# Side-chain changes in a nanobody designed against a DNA repair methyltransferase

The target is a protein from Bacillota, or possibly one domain of it, annotated as a methylated-DNA--protein-cysteine methyltransferase.

Target sequence: MQQEWIDLVLAIVAEVPKGKVASYSQVARLAGYPRYARQVGWVLRRAESFGQFPCHRIVHADGRLVEGWQEQRALLEEEGVRFRLTDRVDMAYYQWKEGNR

Starting nanobody (VHH): QVQLVESGGGLVQPGGSLRLSCAASGFTSSKLLDAWFRQAPGKEREGVSWLSTSDGKTTYVDSVKDRFTISRHNANNTVYLQMNMLKPEDTAIYYCAALAGSYPGGVRRLKLYWGQGTQVTVSS

Predicted structure:
């Protein structure tokens, strides 16, 4: 992956406000490669070690959290994000819309 | 203060051409890339094209390849999007963007700046 694309992905993720979420596919689309949601995931796994990017705000398009990341739900709940009974973020209310301005 | 201002949008017939401009001011740090995004009615915003500052490489989404060209004129701090062979599906608000970055102490400090958008309408 080109370094500029990686930095664009990270900058987009940093735009997601507290109390909102974005999907991997949403980030990929904003970064110009709408089919590259998996590659967004690879970028975010490398970024987590620094703690400077709000990677916990990135979820699957259907609101599912990252499998095996036990703290992700609590981080989102602290920010006011609510979940449906199936452990999915209520995307109708919490999906970030400012990038769609 | 960084500002990006788009111009050049308008109404055009299918097959026509438009040239969008993005005038930049207020940058005090290095730009990493310039980009164009668009948002069609009822759709999410998507990337269209970007231009790397370091090597000048251009990239385009498949739907605009060979029709759109991104370029930069450094003397006036302006980025252009030449749009040829326009189709009704190109109808959208077009936003320019610039990614600025620095790495103080090995920590990425990135900022994505946006313009306010210019409307492009392609209708028969």
């Amino acid at each position: 992956m080109q370094q500029e694309w990686i930095d664009l992905v990270l900058a987009i993720v940093a735009e997601v406000p507290k109390g909102k979420v974005a999907s991997y596919s949403q980030v990929a689309r904003l970064a110009g490669y709408p089919r590259y949601a998996r590659q967004v995931g690879w970028v975010l796994r490398r970024a987590e070690s620094f703690g400077q990017f709000p990677c916990h705000r990135i979820v699957h398009a259907d609101g599912r959290l990252v499998e095996g990341w036990q703290e992700q739900r609590a981080l989102l709940e602290e920010e006011g994000v609510r979940f449906r009974l199936t452990d999915r973020v209520d995307m109708a209310y919490y999906q970030w819309k400012e990038g769609n301005r | 203060q960084v500002q990006l201002v788009e111009s050049g949008g308008g109404l055009v017939q299918p097959g026509g051409s438009l040239r969008l401009s993005c005038a930049a001011s207020g940058f005090t740090s290095s730009k990493l890339l310039d980009a164009w995004f668009r948002q069609a009615p009822g759709k999410e915003r998507e990337g269209v094209s970007w231009l790397s500052t370091s090597d000048g490489k251009t990239t385009y989404v498949d739907s605009v390849k060979d029709r759109f060209t991104i370029s930069r004129h450094n003397a006036n701090n302006t980025v252009y999007l030449q749009m040829n062979m326009l189709k009704p599906e190109d109808t959208a608000i077009y936003y320019c963007a610039a990614l600025a970055g620095s790495y103080p102490g090995g920590v990425r400090r990135l900022k994505l700046y946006w313009g306010q958008g210019t409307q492009v309408t392609v209708s028969s």

Numbering is sequential along each chain and follows no antibody scheme. The site comprises a helical face bearing target Glu4, Asp7, Leu8, Ala11 and Glu15, a second helix bearing Arg29 and Leu30, and nearby loops that include Arg35 and Phe53. All structures and binding outcomes here are computed, not measured.

Each variant is built on, and compared with, the best design so far. Changed residues always belong to the binder.

## 1. Leu33→Phe/Arg108→Met

Leu33 in CDR1 rests against target Glu4, while Arg108 in CDR3 forms a salt bridge with target Asp7 and lies against Phe53. The variant is predicted to bind far less tightly than the starting design and has no reliable pose. Methionine cannot keep the salt bridge, but the two changes cannot be separated here.

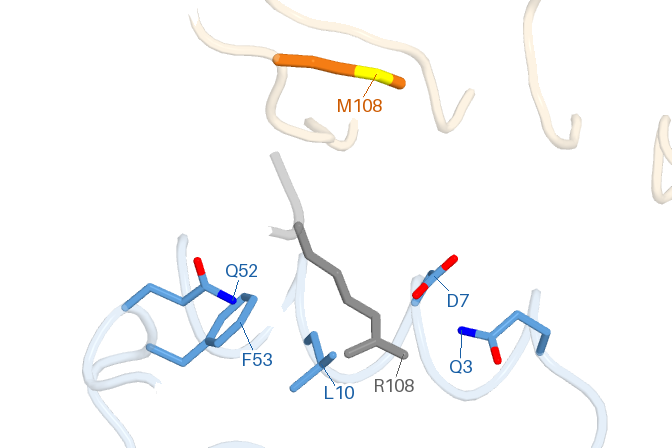
Arg108→Met, overlaid on the earlier pose near target Asp7 and Phe53, with the old side chain gray, the new one orange and target residues blue. These views use one predicted model apiece and draw its polar contacts as dashes; some don't hold up in repeat predictions, and the text doesn't count them.

## 2. Gly101→Glu

Gly101 in CDR3 makes no lasting target contact. The computed verdict is a gain, and this becomes the best design so far. Glu101 also stays clear of the target, but binder Ser52, Leu110 and Leu112 pick up target Glu4, Ala11 and Glu15, respectively. Binder Phe37 loses target Leu30, and Leu99 loses Leu8. Replacing a flexible glycine may help indirectly by settling the loop.

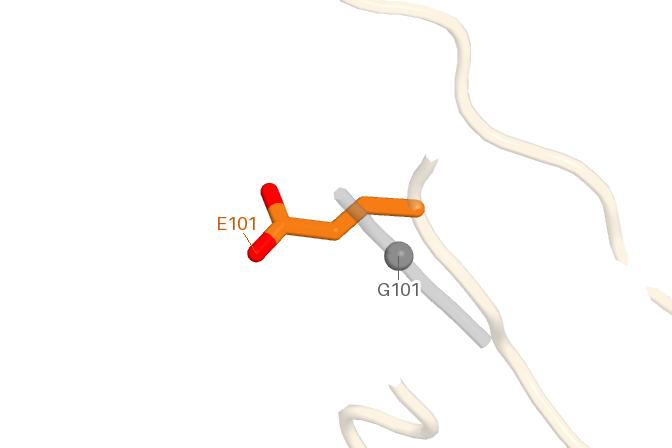
Gly101→Glu, with no target residue near enough to draw.

## 3. Leu32→Ala

Leu32 in CDR1 lies against target Asp7. The change makes for an essentially unchanged binder in the prediction and is not kept. Ala32 loses the contact, and Leu112 loses target Glu15, while binder Glu44 and Trp50 reach target Glu98 and Leu8. Leucine against a carboxylate probably contributes little, or these shifts compensate.

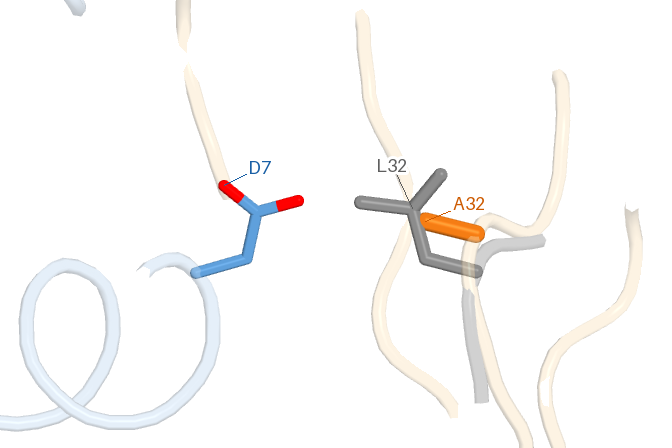
Leu32→Ala beside target Asp7.

## 4. Leu112→Ala

Leu112 in CDR3 contacts target Leu8 and Glu15. The modelled complex is less tight than that of the best design so far, so leucine stays. Ala112 only grazes target Leu8, Ala11 and Glu15, suggesting that a methyl group is too short to cover this partly nonpolar surface.

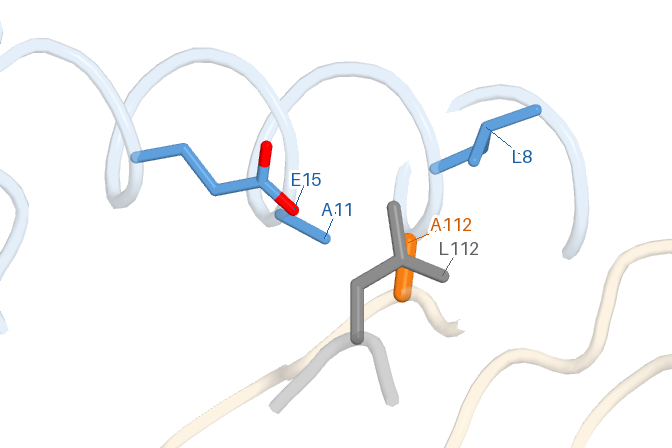
Leu112→Ala with target Leu8, Ala11 and Glu15.

## 5. Leu112→Gln

The same leucine, against target Leu8 and Glu15, becomes a polar residue of similar size. The predicted result is a large loss, with no dependable pose. Reach alone seems insufficient, since an amide is costly to bury against target Leu8.

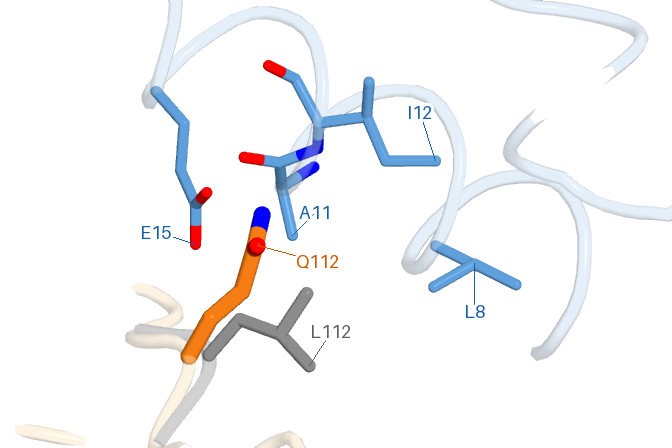
Leu112→Gln, overlaid on the earlier pose near target Leu8, Ala11, Ile12 and Glu15.

## 6. Asp55→Ser/Ala100→Leu

Asp55 in CDR2 sits near the like charge of target Glu4, and Ala100 in CDR3 has no steady contact. Together the changes make for a better predicted binder, and both are carried forward. Ser55 brushes Glu4, while Leu100 remains off the target. Binder Phe37 regains target Leu30, Trp50 meets Leu8, and Lys57 hydrogen-bonds to Gln2. Relief of charge repulsion is plausible, although neither change is tested alone.

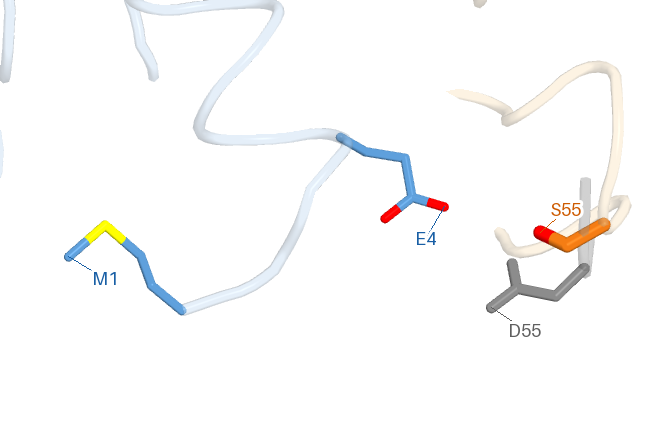
Asp55→Ser near target Met1 and Glu4.

## 7. Arg108→Glu

Arg108 pairs with target Asp7. The variant is expected to bind far less tightly than the best design so far, and no convincing pose emerges. Reversing the charge presumably turns attraction to Asp7 into repulsion.

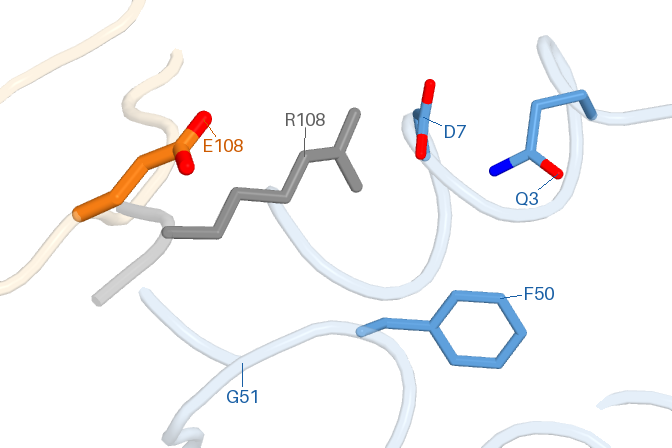
Arg108→Glu, overlaid on the earlier pose near target Gln3, Asp7 and Phe50.

## 8. Ser55→Phe/Arg108→Asp

Ser55 lightly touches target Glu4, and Arg108 holds the salt bridge to Asp7. The computed verdict is a large loss, without a reliable pose. An acid facing Asp7 could account for this, leaving the effect of Phe55 unknown.

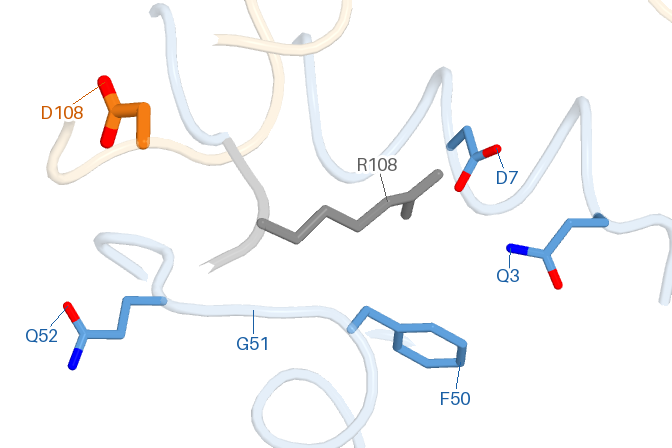
Arg108→Asp, overlaid on the earlier pose near target Gln3, Asp7 and Gln52.

## 9. Leu99→Phe

Leu99 in CDR3 sits against target Asp7 and Ala11. Phenylalanine makes for a much worse predicted binder and is not kept. The ring contacts Leu8 and Ala11 but no longer Asp7, and binder Arg45 gains target Glu98. The contacts do not explain so large a drop, though the rigid ring may fit the helix poorly.

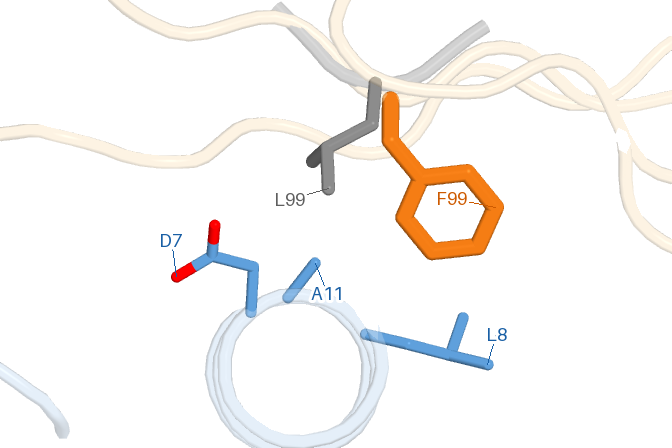
Leu99→Phe with target Asp7, Leu8 and Ala11.

## 10. Ser30→Arg

Ser30 in CDR1 has no persistent target contact. The variant is predicted to bind more tightly and becomes the best design so far. Arg30 makes no steady contact either, and the interface is otherwise unaltered. Long-range attraction to the acidic helix is conceivable, but the contacts offer no explanation.

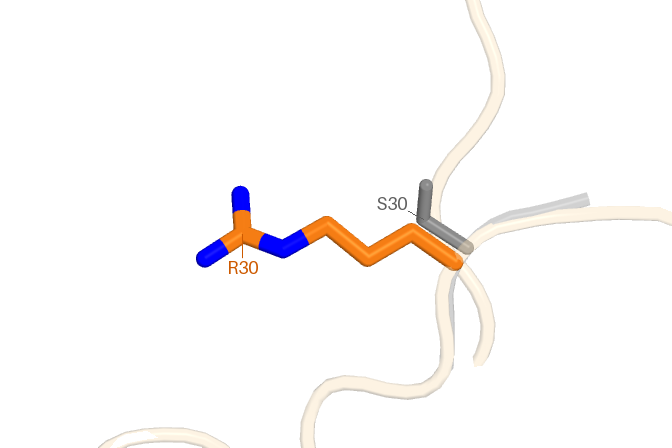
Ser30→Arg, with no target residue within drawing range.

## 11. Arg108→Asp

Aspartate now replaces the salt-bridge partner of target Asp7 with no accompanying change. The prediction is a large loss, and the pose is unresolved. This change is thus sufficient without Phe55, probably for the same electrostatic reason as glutamate.

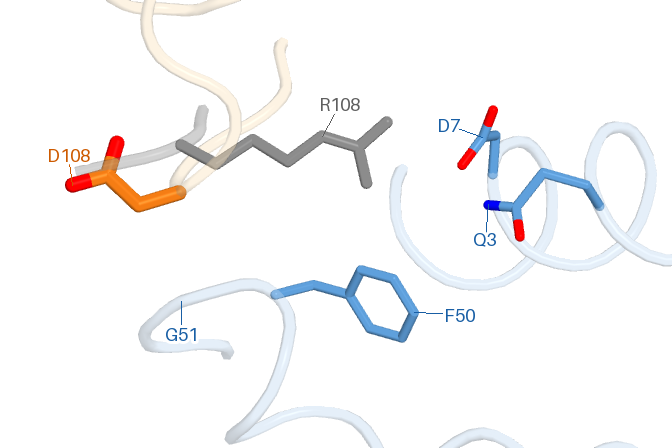
Arg108→Asp near target Gln3, Asp7, Phe50 and Gly51.

## 12. Leu33→Ile/Leu99→Phe

Leu33 contacts target Glu4, and Leu99 contacts Asp7 and Ala11. The pair makes for a far worse binder in the model. Ile33 only skims Glu4 and Leu8, while Phe99 again trades Asp7 for Leu8. Binder Trp50 loses target Trp5, Glu44 gains contact with Arg29, and the Leu112 backbone hydrogen-bonds to Glu15. Given variant 9, Phe99 is the likely main cause.

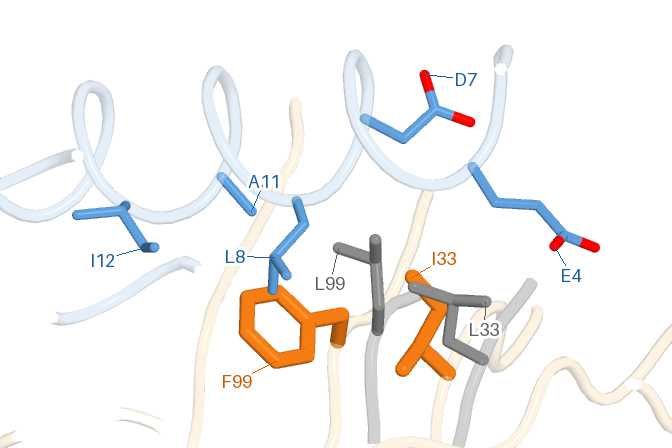
Leu33→Ile/Leu99→Phe with target Glu4, Asp7, Leu8 and Ala11.

## 13. Ser55→Ala/Arg108→Ser

Ser55 grazes target Glu4, and Arg108 is paired with Asp7. Predicted binding is far weaker than for the best design so far, with no trustworthy pose. Serine adds no negative charge, so losing the salt bridge may be enough, although Ala55 could contribute.

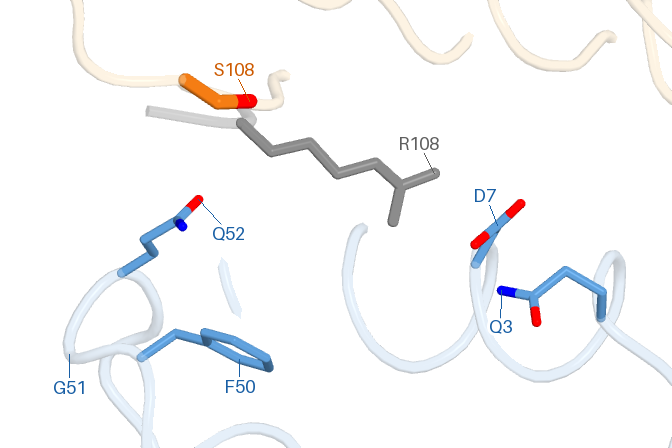
Arg108→Ser near target Gln3, Asp7 and Gln52.

## 14. Val107→Arg/Leu112→Glu

Val107 in CDR3 touches target Gln52, and Leu112 covers Leu8, Ala11 and Glu15. The computed verdict is a large loss, and no stable pose is found. Glu112 would put a charge against a nonpolar patch and beside Glu15. That fits the earlier changes at this position, but the role of Arg107 is unknown.

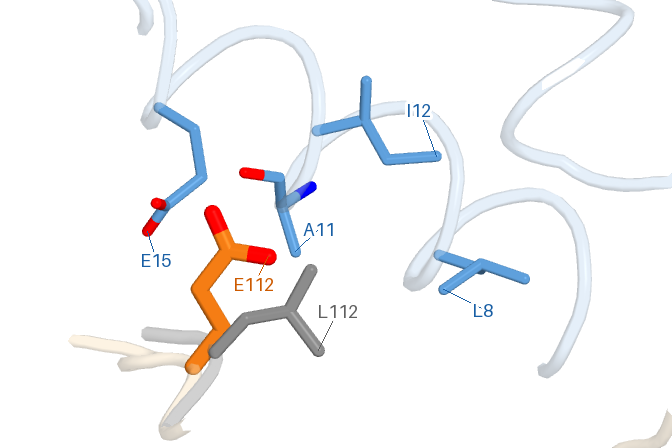
Leu112→Glu, overlaid on the earlier pose near target Leu8, Ala11, Ile12 and Glu15.

## 15. Leu33→Ile

Leu33, against target Glu4, is changed alone. Isoleucine makes for a worse predicted binder and is not kept. Ile33 retains Glu4, and binder Leu112 gains target Ile12, but Trp50 again loses target Trp5. Branching next to the backbone may disturb nearby packing.

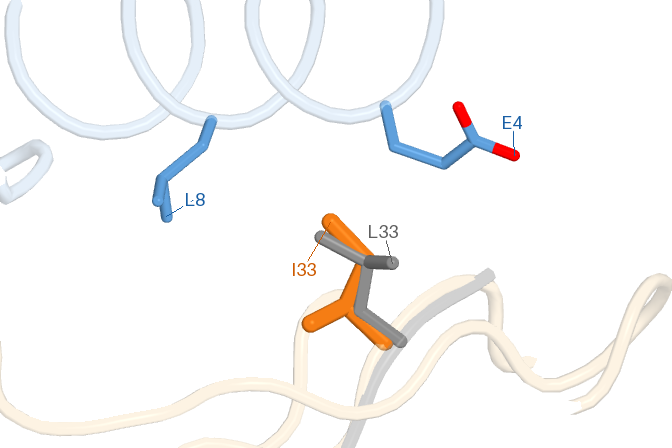
Leu33→Ile with target Glu4 and Leu8.

## 16. Leu33→Asn/Trp50→Thr

Leu33 contacts target Glu4, while Trp50 in CDR2 spans target Trp5, Leu8, Ala31, Gly32 and Tyr33. The variant is predicted to bind more tightly than the best design so far, and both changes are kept. Asn33 only brushes Glu4, and Thr50 only brushes Leu8. Binder Glu44 is no longer near the like charge of target Glu98, and Val61 loses target Gly32. Smaller side chains may let the nanobody seat differently, but neither change can be credited alone.

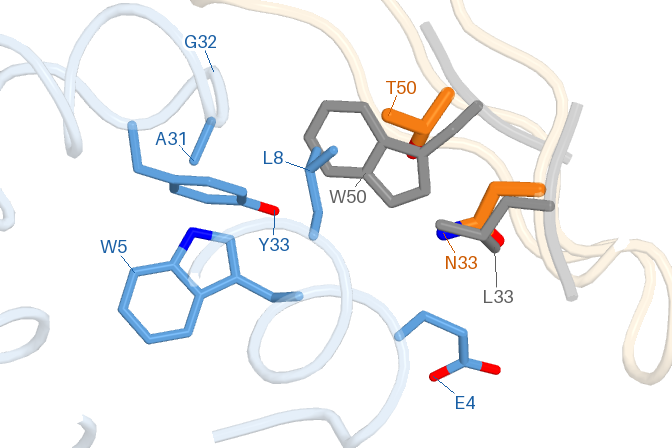
Leu33→Asn/Trp50→Thr with target Glu4, Trp5, Leu8, Ala31, Gly32 and Tyr33.

## Final design

The best design overall is variant 16, carrying Ser30→Arg/Leu33→Asn/Trp50→Thr/Asp55→Ser/Ala100→Leu/Gly101→Glu. It is predicted to bind far better than the starting nanobody, with a confidently modelled interface.

Final sequence: QVQLVESGGGLVQPGGSLRLSCAASGFTSRKLNDAWFRQAPGKEREGVSTLSTSSGKTTYVDSVKDRFTISRHNANNTVYLQMNMLKPEDTAIYYCAALLESYPGGVRRLKLYWGQGTQVTVSS

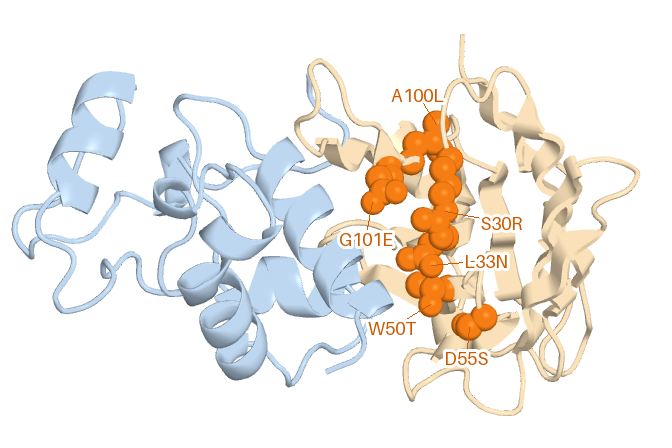
The final complex, with the target pale blue, the binder pale orange and side chains that differ from the start as orange spheres.

## What the target favors in a binder

The predictions favor a CDR3 that matches both the charged and nonpolar parts of the Asp7 helix. Binder Arg108 pairs with target Asp7, and every variant lacking it fares far worse. Leucines at binder positions 99, 110 and 112 cover target Asp7, Leu8, Ala11 and Phe53, while Lys111 forms a salt bridge with Glu15. Positions 110 and 111 are untested.

The framework supplies a second patch, also untested. Binder Glu44 and Asp62 pair with target Arg29 and Arg35, Phe37 and Arg45 rest on Leu30, and Gly47 makes backbone hydrogen bonds to Arg29 and Leu30.

Near target Glu4, the predictions favor small polar residues, with binder Ser52 in contact and Ser55 hydrogen-bonded in the final model. Ser55, Asn33 and Thr50 are each supported only as part of a pair. Arg30 and Glu101 help without steady target contact, and position 32 tolerates alanine.

The predictions disfavor acids facing target Asp7, short or polar side chains at binder position 112, phenylalanine at 99 and isoleucine at 33.